# Variants of a minibinder against ribosomal protein bS20

The target is small ribosomal subunit protein bS20 from Thermotoga neapolitana.

Target sequence: MPNTKSAKKRVRVSEKRRLRNKAYKTFFKNRIKEVIKAIENGEPKEVVLELARKAQAAIDKAVSKGVIHKNQGARRKERLFKRVNEYLKSLEAAETTQE

Starting binder sequence: SLAEIDRVVEEIFDVVPEYEGVDDELMELVAYLLMANQELQDAATPITRRAYERVIRNIIAYLQEKEKEARGRDRRTVRRTIRLLRRLLRLVRQ

The two are predicted to dock like this:
């Protein structure tokens, strides 16, 4: 790696984008992880849905910031809500069995 | 204003990459900053403001420890980032 001020500044532009992208990716991945953890802990429907809303917003923010492509954002949201809907069905099935 | 808060967060992202000491811990703290910013943008309440303040203070404390080890340009970058975080803290308190 060159140590001159000019070379460092040009490399800085590339590093700025990489680090910014990493931060936004970490953000929405942590939001997704919160949803999965809530499902695994058997949290109520309202808690899981609110966490899912926040995860969706984080994915959408990453798309709007150009961190991920809109198609990747859509695919991640589809997978998230597929998992959420499977959980909600399992809750309804358990409720029906107990009645 | 909420728009001004968002602009300061973007400015922090302009500065942080200049710090060569960026590690996974700092990136996780910055991710918590983004989470707290989303909560505040969604609903500016005393609860969301206090949570944001706590996150900002945690990052400042982390960077103050890194400042002790940093030299030259890295130290100046850390100090600049801390100044931006303190400006952000003031805005969030309003």
């Amino acid at each position: 790696m060159p140590n001159t001020k000019s070379a460092k500044k040009r490399v800085r532009v590339s590093e700025k984008r990489r680090l910014r992208n990493k931060a936004y990716k970490t953000f929405f991945k942590n939001r997704i992880k919160e949803v999965i953890k809530a499902i695994e802990n058997g949290e109520p429907k309202e808690v899981v849905l609110e966490l899912a809303r926040k995860a969706q917003a984080a994915i959408d923010k990453a798309v709007s910031k150009g961190v991920i492509h809109k198609n990747q954002g859509a695919r991640r949201k589809e997978r998230l809500f597929k998992r959420v809907n499977e959980y909600l069905k399992s809750l309804e099935a358990a409720e029906t069995t107990q009645e | 204003s909420l728009a001004e808060i968002d602009r300061v967060v973007e400015e922090i992202f302009d500065v942080v990459p200049e710090y060569e000491g960026v590690d996974d811990e700092l990136m996780e703290l910055v991710a918590y900053l983004l989470m707290a910013n989303q909560e505040l943008q969604d609903a500016a309440t005393p609860i969301t403001r206090r949570a944001y303040e706590r996150v900002i203070r945690n990052i400042i404390a982390y960077l103050q420890e890194k400042e002790k080890e940093a030299r030259g340009r890295d130290r100046r970058t850390v100090r600049r980032t801390i100044r931006l975080l303190r400006r952000l803290l003031r805005l969030v308190r309003q």

All structures and binding outcomes here are computed, and none is measured.

Variant 1. For the binder edits F13->Y and E28->L, the predicted outcome is a loss of affinity relative to the starting design. The first adds a hydroxyl to an aromatic ring in helix 1, and the second replaces an acid in helix 2 with a hydrophobic side chain. Neither design can be placed reliably on the target, so contacts cannot explain the loss. The start remains the best design so far.

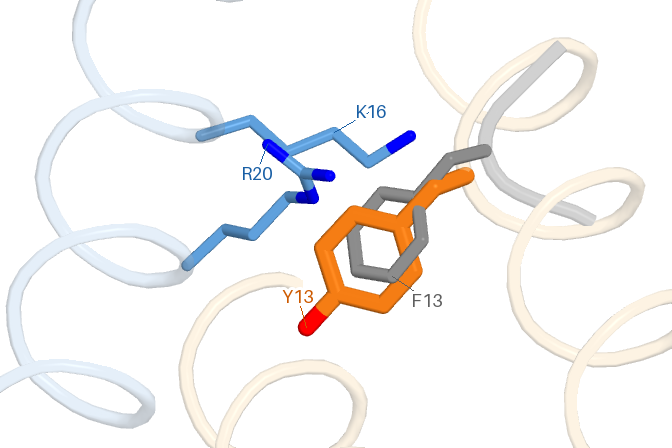
F13->Y near target K16 and R20, with the old binder laid onto the new pose; the old side chain is gray, the new one orange and target residues blue. These views use one predicted model apiece and draw its polar contacts as dashes; some don't hold up in repeat predictions, and the text doesn't count them.

Variant 2. Pairing E10->Q with D24->E seems to hurt predicted binding. Helix 1 loses a negative charge, while an acid in helix 2 grows by one carbon. The binding geometry is still uncertain, and either edit could be responsible. Neither is kept.

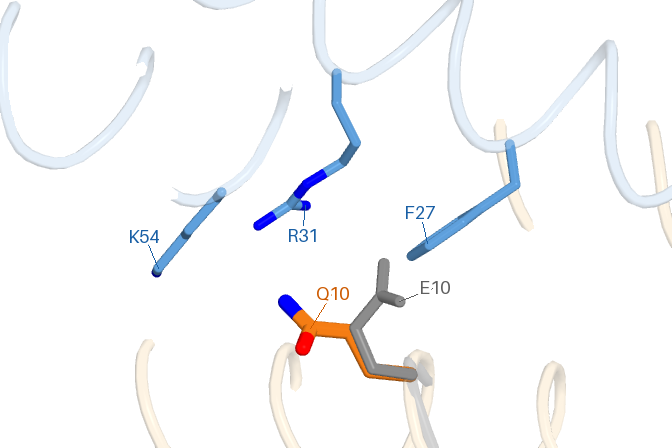
E10->Q with target F27, R31 and K54, the old binder laid onto the new pose.

Variant 3. The P17->Y mutant is expected to bind less avidly than the best design so far. Replacing proline often steadies a helix, but this edit in helix 1 brings no benefit, and there is no trustworthy pose to show why. Proline stays.

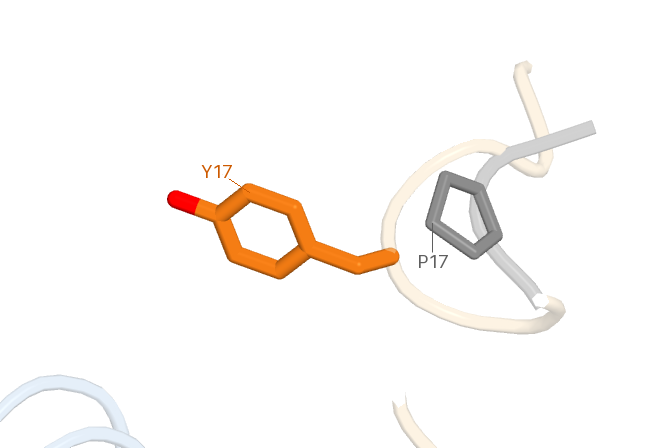
P17->Y, with the old binder laid onto the new pose and no target residue near enough to draw.

Variant 4. Here P17->T and Q38->F together lower modelled binding. They put a small polar residue in helix 1 and exchange an amide in helix 2 for an aromatic ring. With the complex still poorly defined, the cause is unclear, and both are dropped.

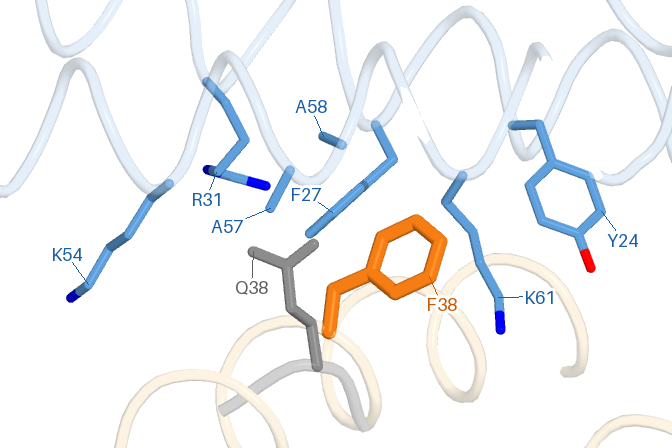
Q38->F among target Y24, F27, R31, K54, A57, A58 and K61.

Variant 5. What L34->A and M35->W do to this binder is lower its predicted affinity. Of these hydrophobic neighbours in helix 2, one shrinks and the other becomes much bulkier. No dependable contacts account for the result, and the starting design stands.

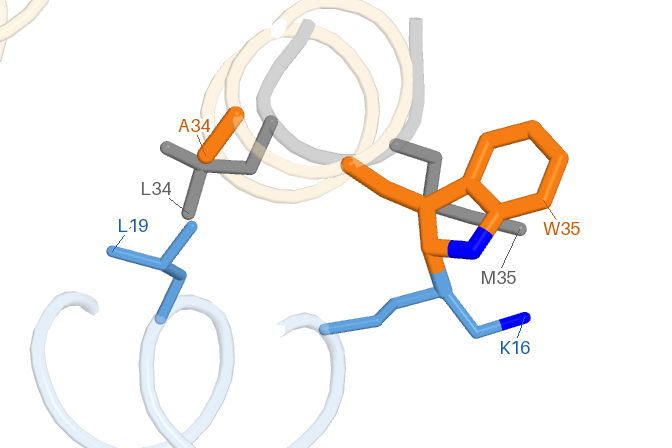
M35->W and L34->A with target K16 and L19, the old binder overlaid on the new pose.

Variant 6. Computed for E10->R: weaker binding to the target. This reverses a charge in helix 1. Taken with variant 2, it suggests that an acid is useful here, although the uncertain poses identify no partner. E10 is retained.

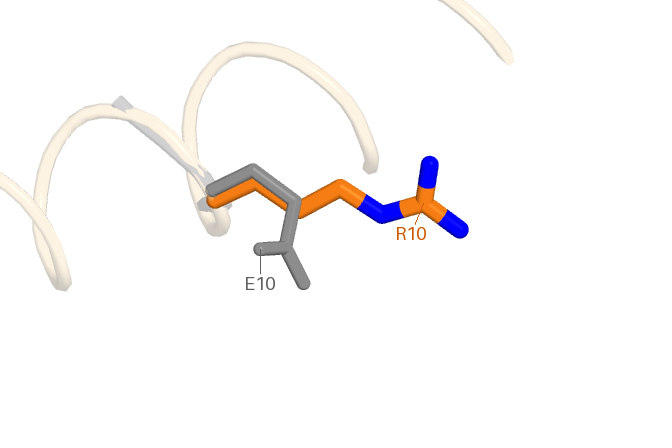
E10->R, with the old binder overlaid on the new pose and no target residue within drawing range.

Variant 7. For D42->Y, the predicted outcome is essentially no change in affinity. Trading this helix 2 acid for an aromatic ring leaves the binder's placement unresolved, and the edit is not carried forward.

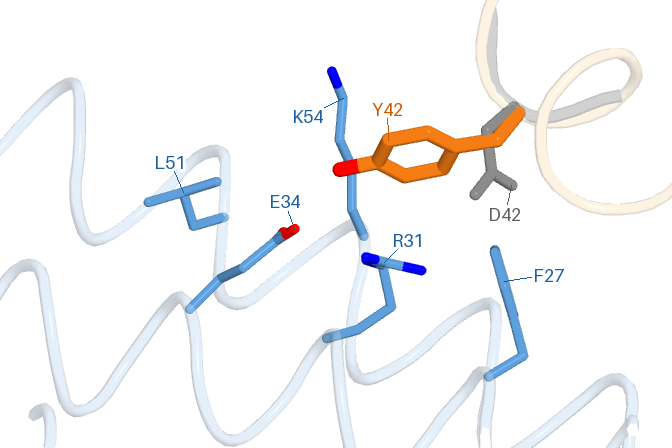
D42->Y with target F27, R31, E34, L51 and K54, the old binder laid onto the new pose.

Variant 8. D42->M seems to help predicted binding greatly. The binder now adopts a well-defined pose, with M42 in helix 2 resting against target K54. Lysine has a long hydrocarbon stem beneath its charged tip, which flexible, nonpolar methionine can cover. Tyrosine also removes the acid yet gains nothing, so methionine's shape probably matters beyond the loss of charge. This becomes the best design so far.

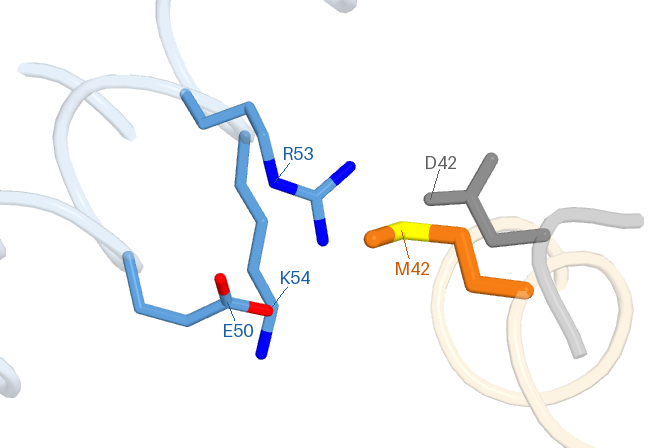
D42->M beside target E50, R53 and K54.

Variant 9. The mutant carrying Q38->W and R73->D is expected to bind far less avidly than the best design so far. Beforehand, Q38 in helix 2 lies against target F27 and K54 and hydrogen-bonds to target R31 and the K54 backbone. R73 in helix 4 sits near a like charge, target R12. Afterwards, no reliable pose remains. An acid at 73 ought to relieve that repulsion, so suspicion falls on the bulky tryptophan, though the edits are not tested separately. Both are discarded.

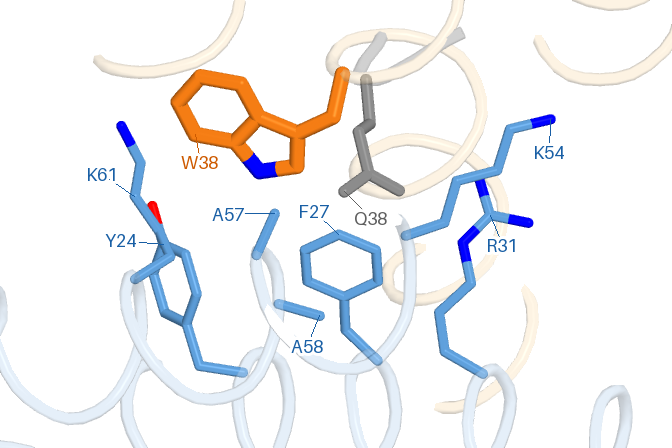
Q38->W laid onto the earlier design's pose, with target Y24, F27, R31, K54, A57, A58 and K61.

Variant 10. Here Y32->D and Q38->E sharply lower modelled binding. Both lie in helix 2, where Y32 has no consistent contact with the target and Q38 is closely engaged. With the two acids, the pose becomes uncertain. Glutamate matches glutamine's shape but cannot donate a hydrogen bond, which may break the link to the backbone of target K54. Aspartate at 32 could also destabilize the helix. Neither is kept.

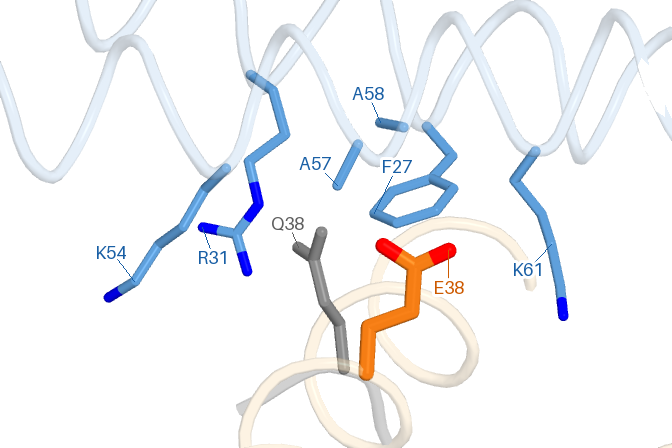
Q38->E laid onto the earlier design's pose, with target F27, R31, K54, A57, A58 and K61.

Variant 11. What E39->D does to this binder is raise its predicted affinity by a wide margin. The shorter acid in helix 2 keeps the salt bridges to target R31 and K54 while giving up its packing against K54. Elsewhere, binder F13 gains contact with target Y24. Aspartate may hold the same charged partners with less flexibility, or let the binder settle more favorably. The best design so far now carries D42->M and E39->D.

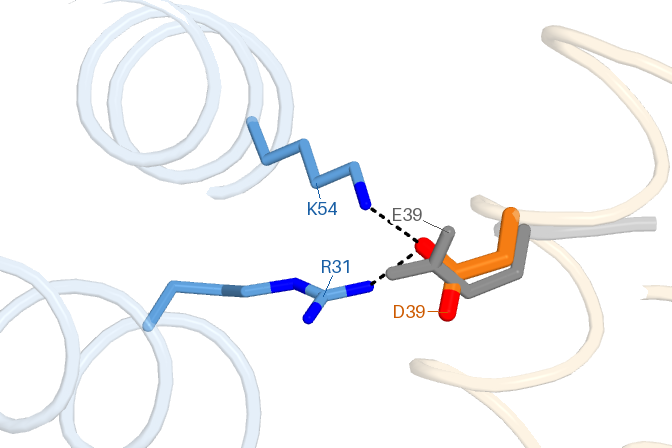
E39->D with target R31 and K54.

Variant 12. Computed for E10->H: much weaker binding to the target. E10 in helix 1 hydrogen-bonds to target Y24 and forms a salt bridge with target K65, whereas the histidine variant has no dependable placement. Histidine cannot supply the negative charge, and neither can the earlier glutamine or arginine, so that charge is probably what matters. E10 stays.

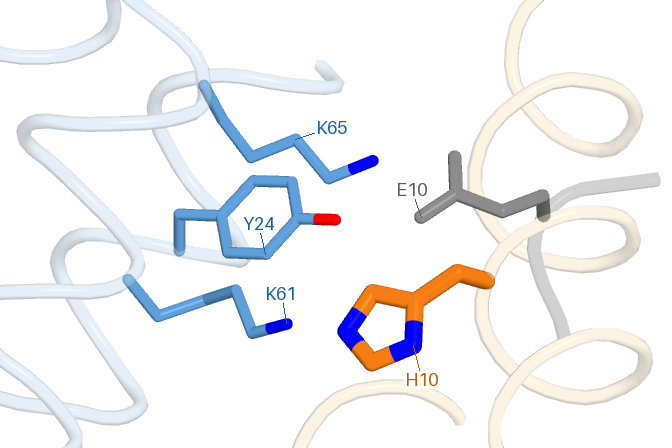
E10->H with target Y24, K61 and K65.

Variant 13. For A31->G, the predicted outcome is a loss of affinity. Alanine in helix 2 nestles against target T26, while glycine only grazes target A23, T26 and F27. Removing the methyl group likely leaves a gap and makes the helix more flexible. The edit is dropped.

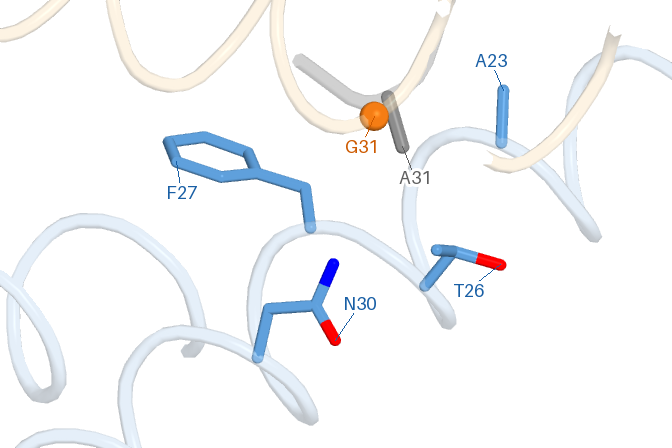
A31->G facing target A23, T26, F27 and N30.

Variant 14. M35->K seems to hurt predicted binding severely. M35 in helix 2 lies across target F27, N30 and R31, and its backbone hydrogen-bonds to R31. With lysine, the binder no longer settles into a clear pose. The side chains are similar in length, so the likely problem is a positive charge pressed into a packed site beside an arginine. Methionine is retained.

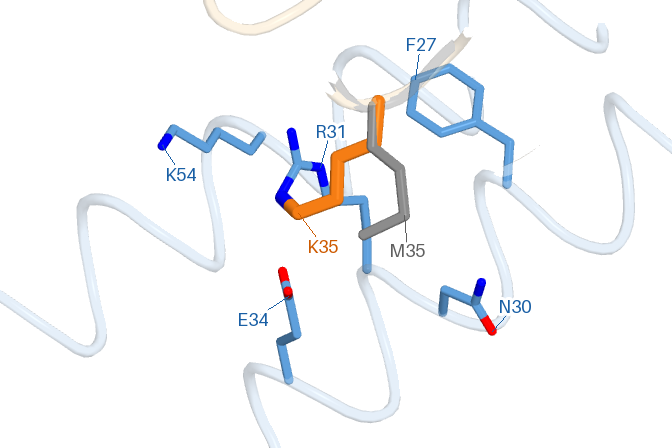
M35->K laid onto the earlier design's pose, with target F27, N30, R31, E34 and K54.

Variant 15. The mutant carrying M27->I and V30->L is expected to bind more avidly than the best design so far. Both edits are in helix 2. Binder residue 27 shifts its packing from target L19 and A23 to K22 and A23, while residue 30 only brushes A23 before and after. Binder A31 gains contact with target F27, and binder L34 loses contact with target A23. This suggests a better seating of the helix, though neither edit can be credited alone. Both are carried forward.

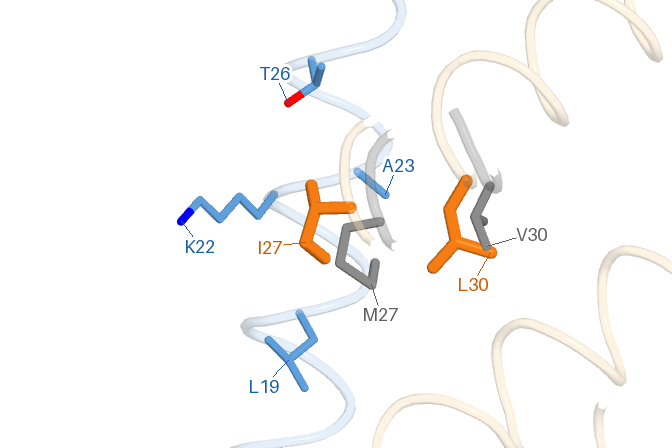
M27->I and V30->L with target L19, K22, A23 and T26.

Variant 16. Here A31->D greatly lowers modelled binding. Alanine in helix 2 fits against target T26 and F27, and with aspartate the binder's position becomes uncertain. A larger, charged group probably cannot fit or stay hydrated there. Together with the glycine result, this points to a site suited to a methyl group, and alanine stays.

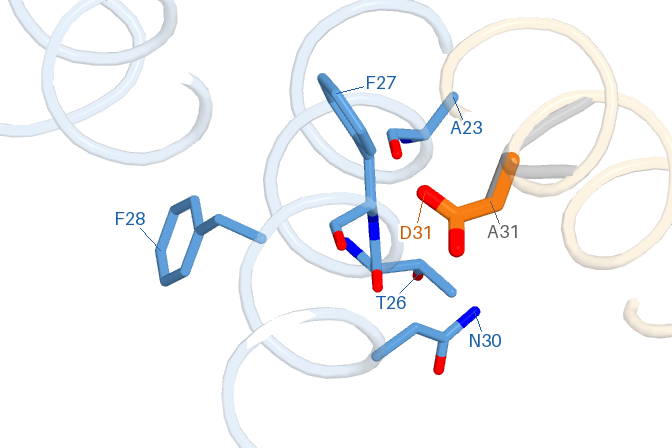
A31->D laid onto the earlier design's pose, with target A23, T26, F27, F28 and N30.

Variant 17. What F13->Q and M35->H do to this binder is lower its predicted affinity. In helix 1, F13 by now rests on target R20 and A23, whereas glutamine leans on target Y24. In helix 2, H35 keeps methionine's contacts with target F27 and R31, loses N30, and adds hydrogen bonds to target R31 and E34. Binder E10 and D14 gain salt bridges to target K61 and R20 respectively, and binder P17 meets R20. The new polar contacts may not repay the cost of shedding water and losing hydrophobic packing, but the two edits' effects cannot be separated. Neither is kept.

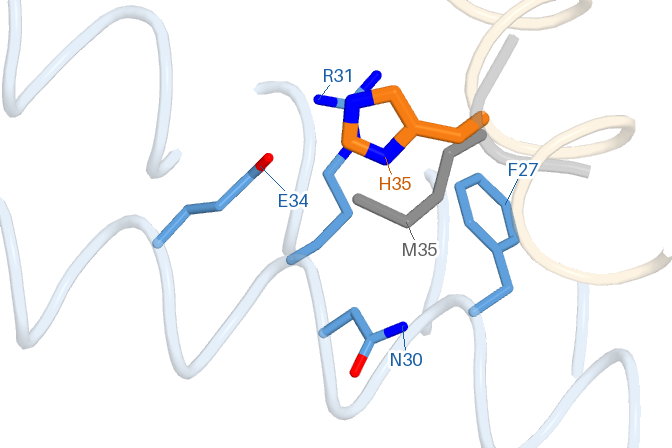
M35->H with target F27, N30, R31 and E34.

The best design overall is variant 15, which carries M27->I, V30->L, E39->D and D42->M. It is predicted to bind far better than the start, and its interface is modelled with confidence.

Final binder sequence: SLAEIDRVVEEIFDVVPEYEGVDDELIELLAYLLMANQDLQMAATPITRRAYERVIRNIIAYLQEKEKEARGRDRRTVRRTIRLLRRLLRLVRQ

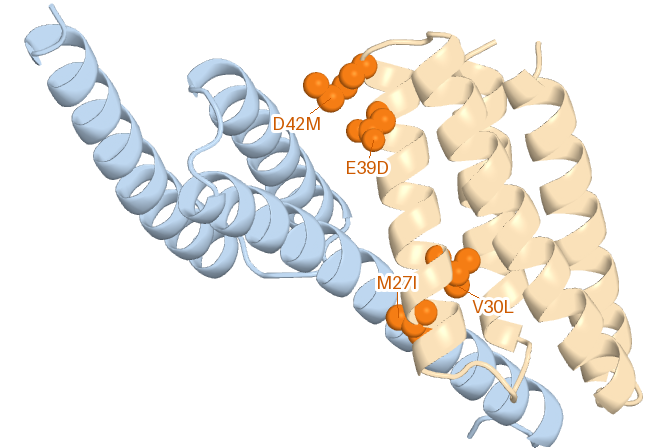
The final complex, with the target pale blue, the binder pale orange and side chains that differ from the start as orange spheres.

Against this target, the predictions favor a largely hydrophobic face on binder helix 2. Binder A31, L34, M35 and Q38 gather around target F27, flanked by I27 on target K22 and A23 and by M42 on target K54. Single edits support alanine at 31 and flexible, nonpolar methionine at 35 and 42. The preferences for a hydrogen-bonding glutamine at 38 and for I27 with L30 rest on paired edits.

The predictions also favor acids facing particular basic residues: a short aspartate at binder position 39 for target R31 and K54, and glutamate at 10 for target K65. Helix 1 adds packing through F13 and P17, both worth preserving on this evidence. The changes to avoid are charges at 31 or 35, glycine at 31, loss of the acid at 10 and, more tentatively, an aromatic or acidic side chain at 38.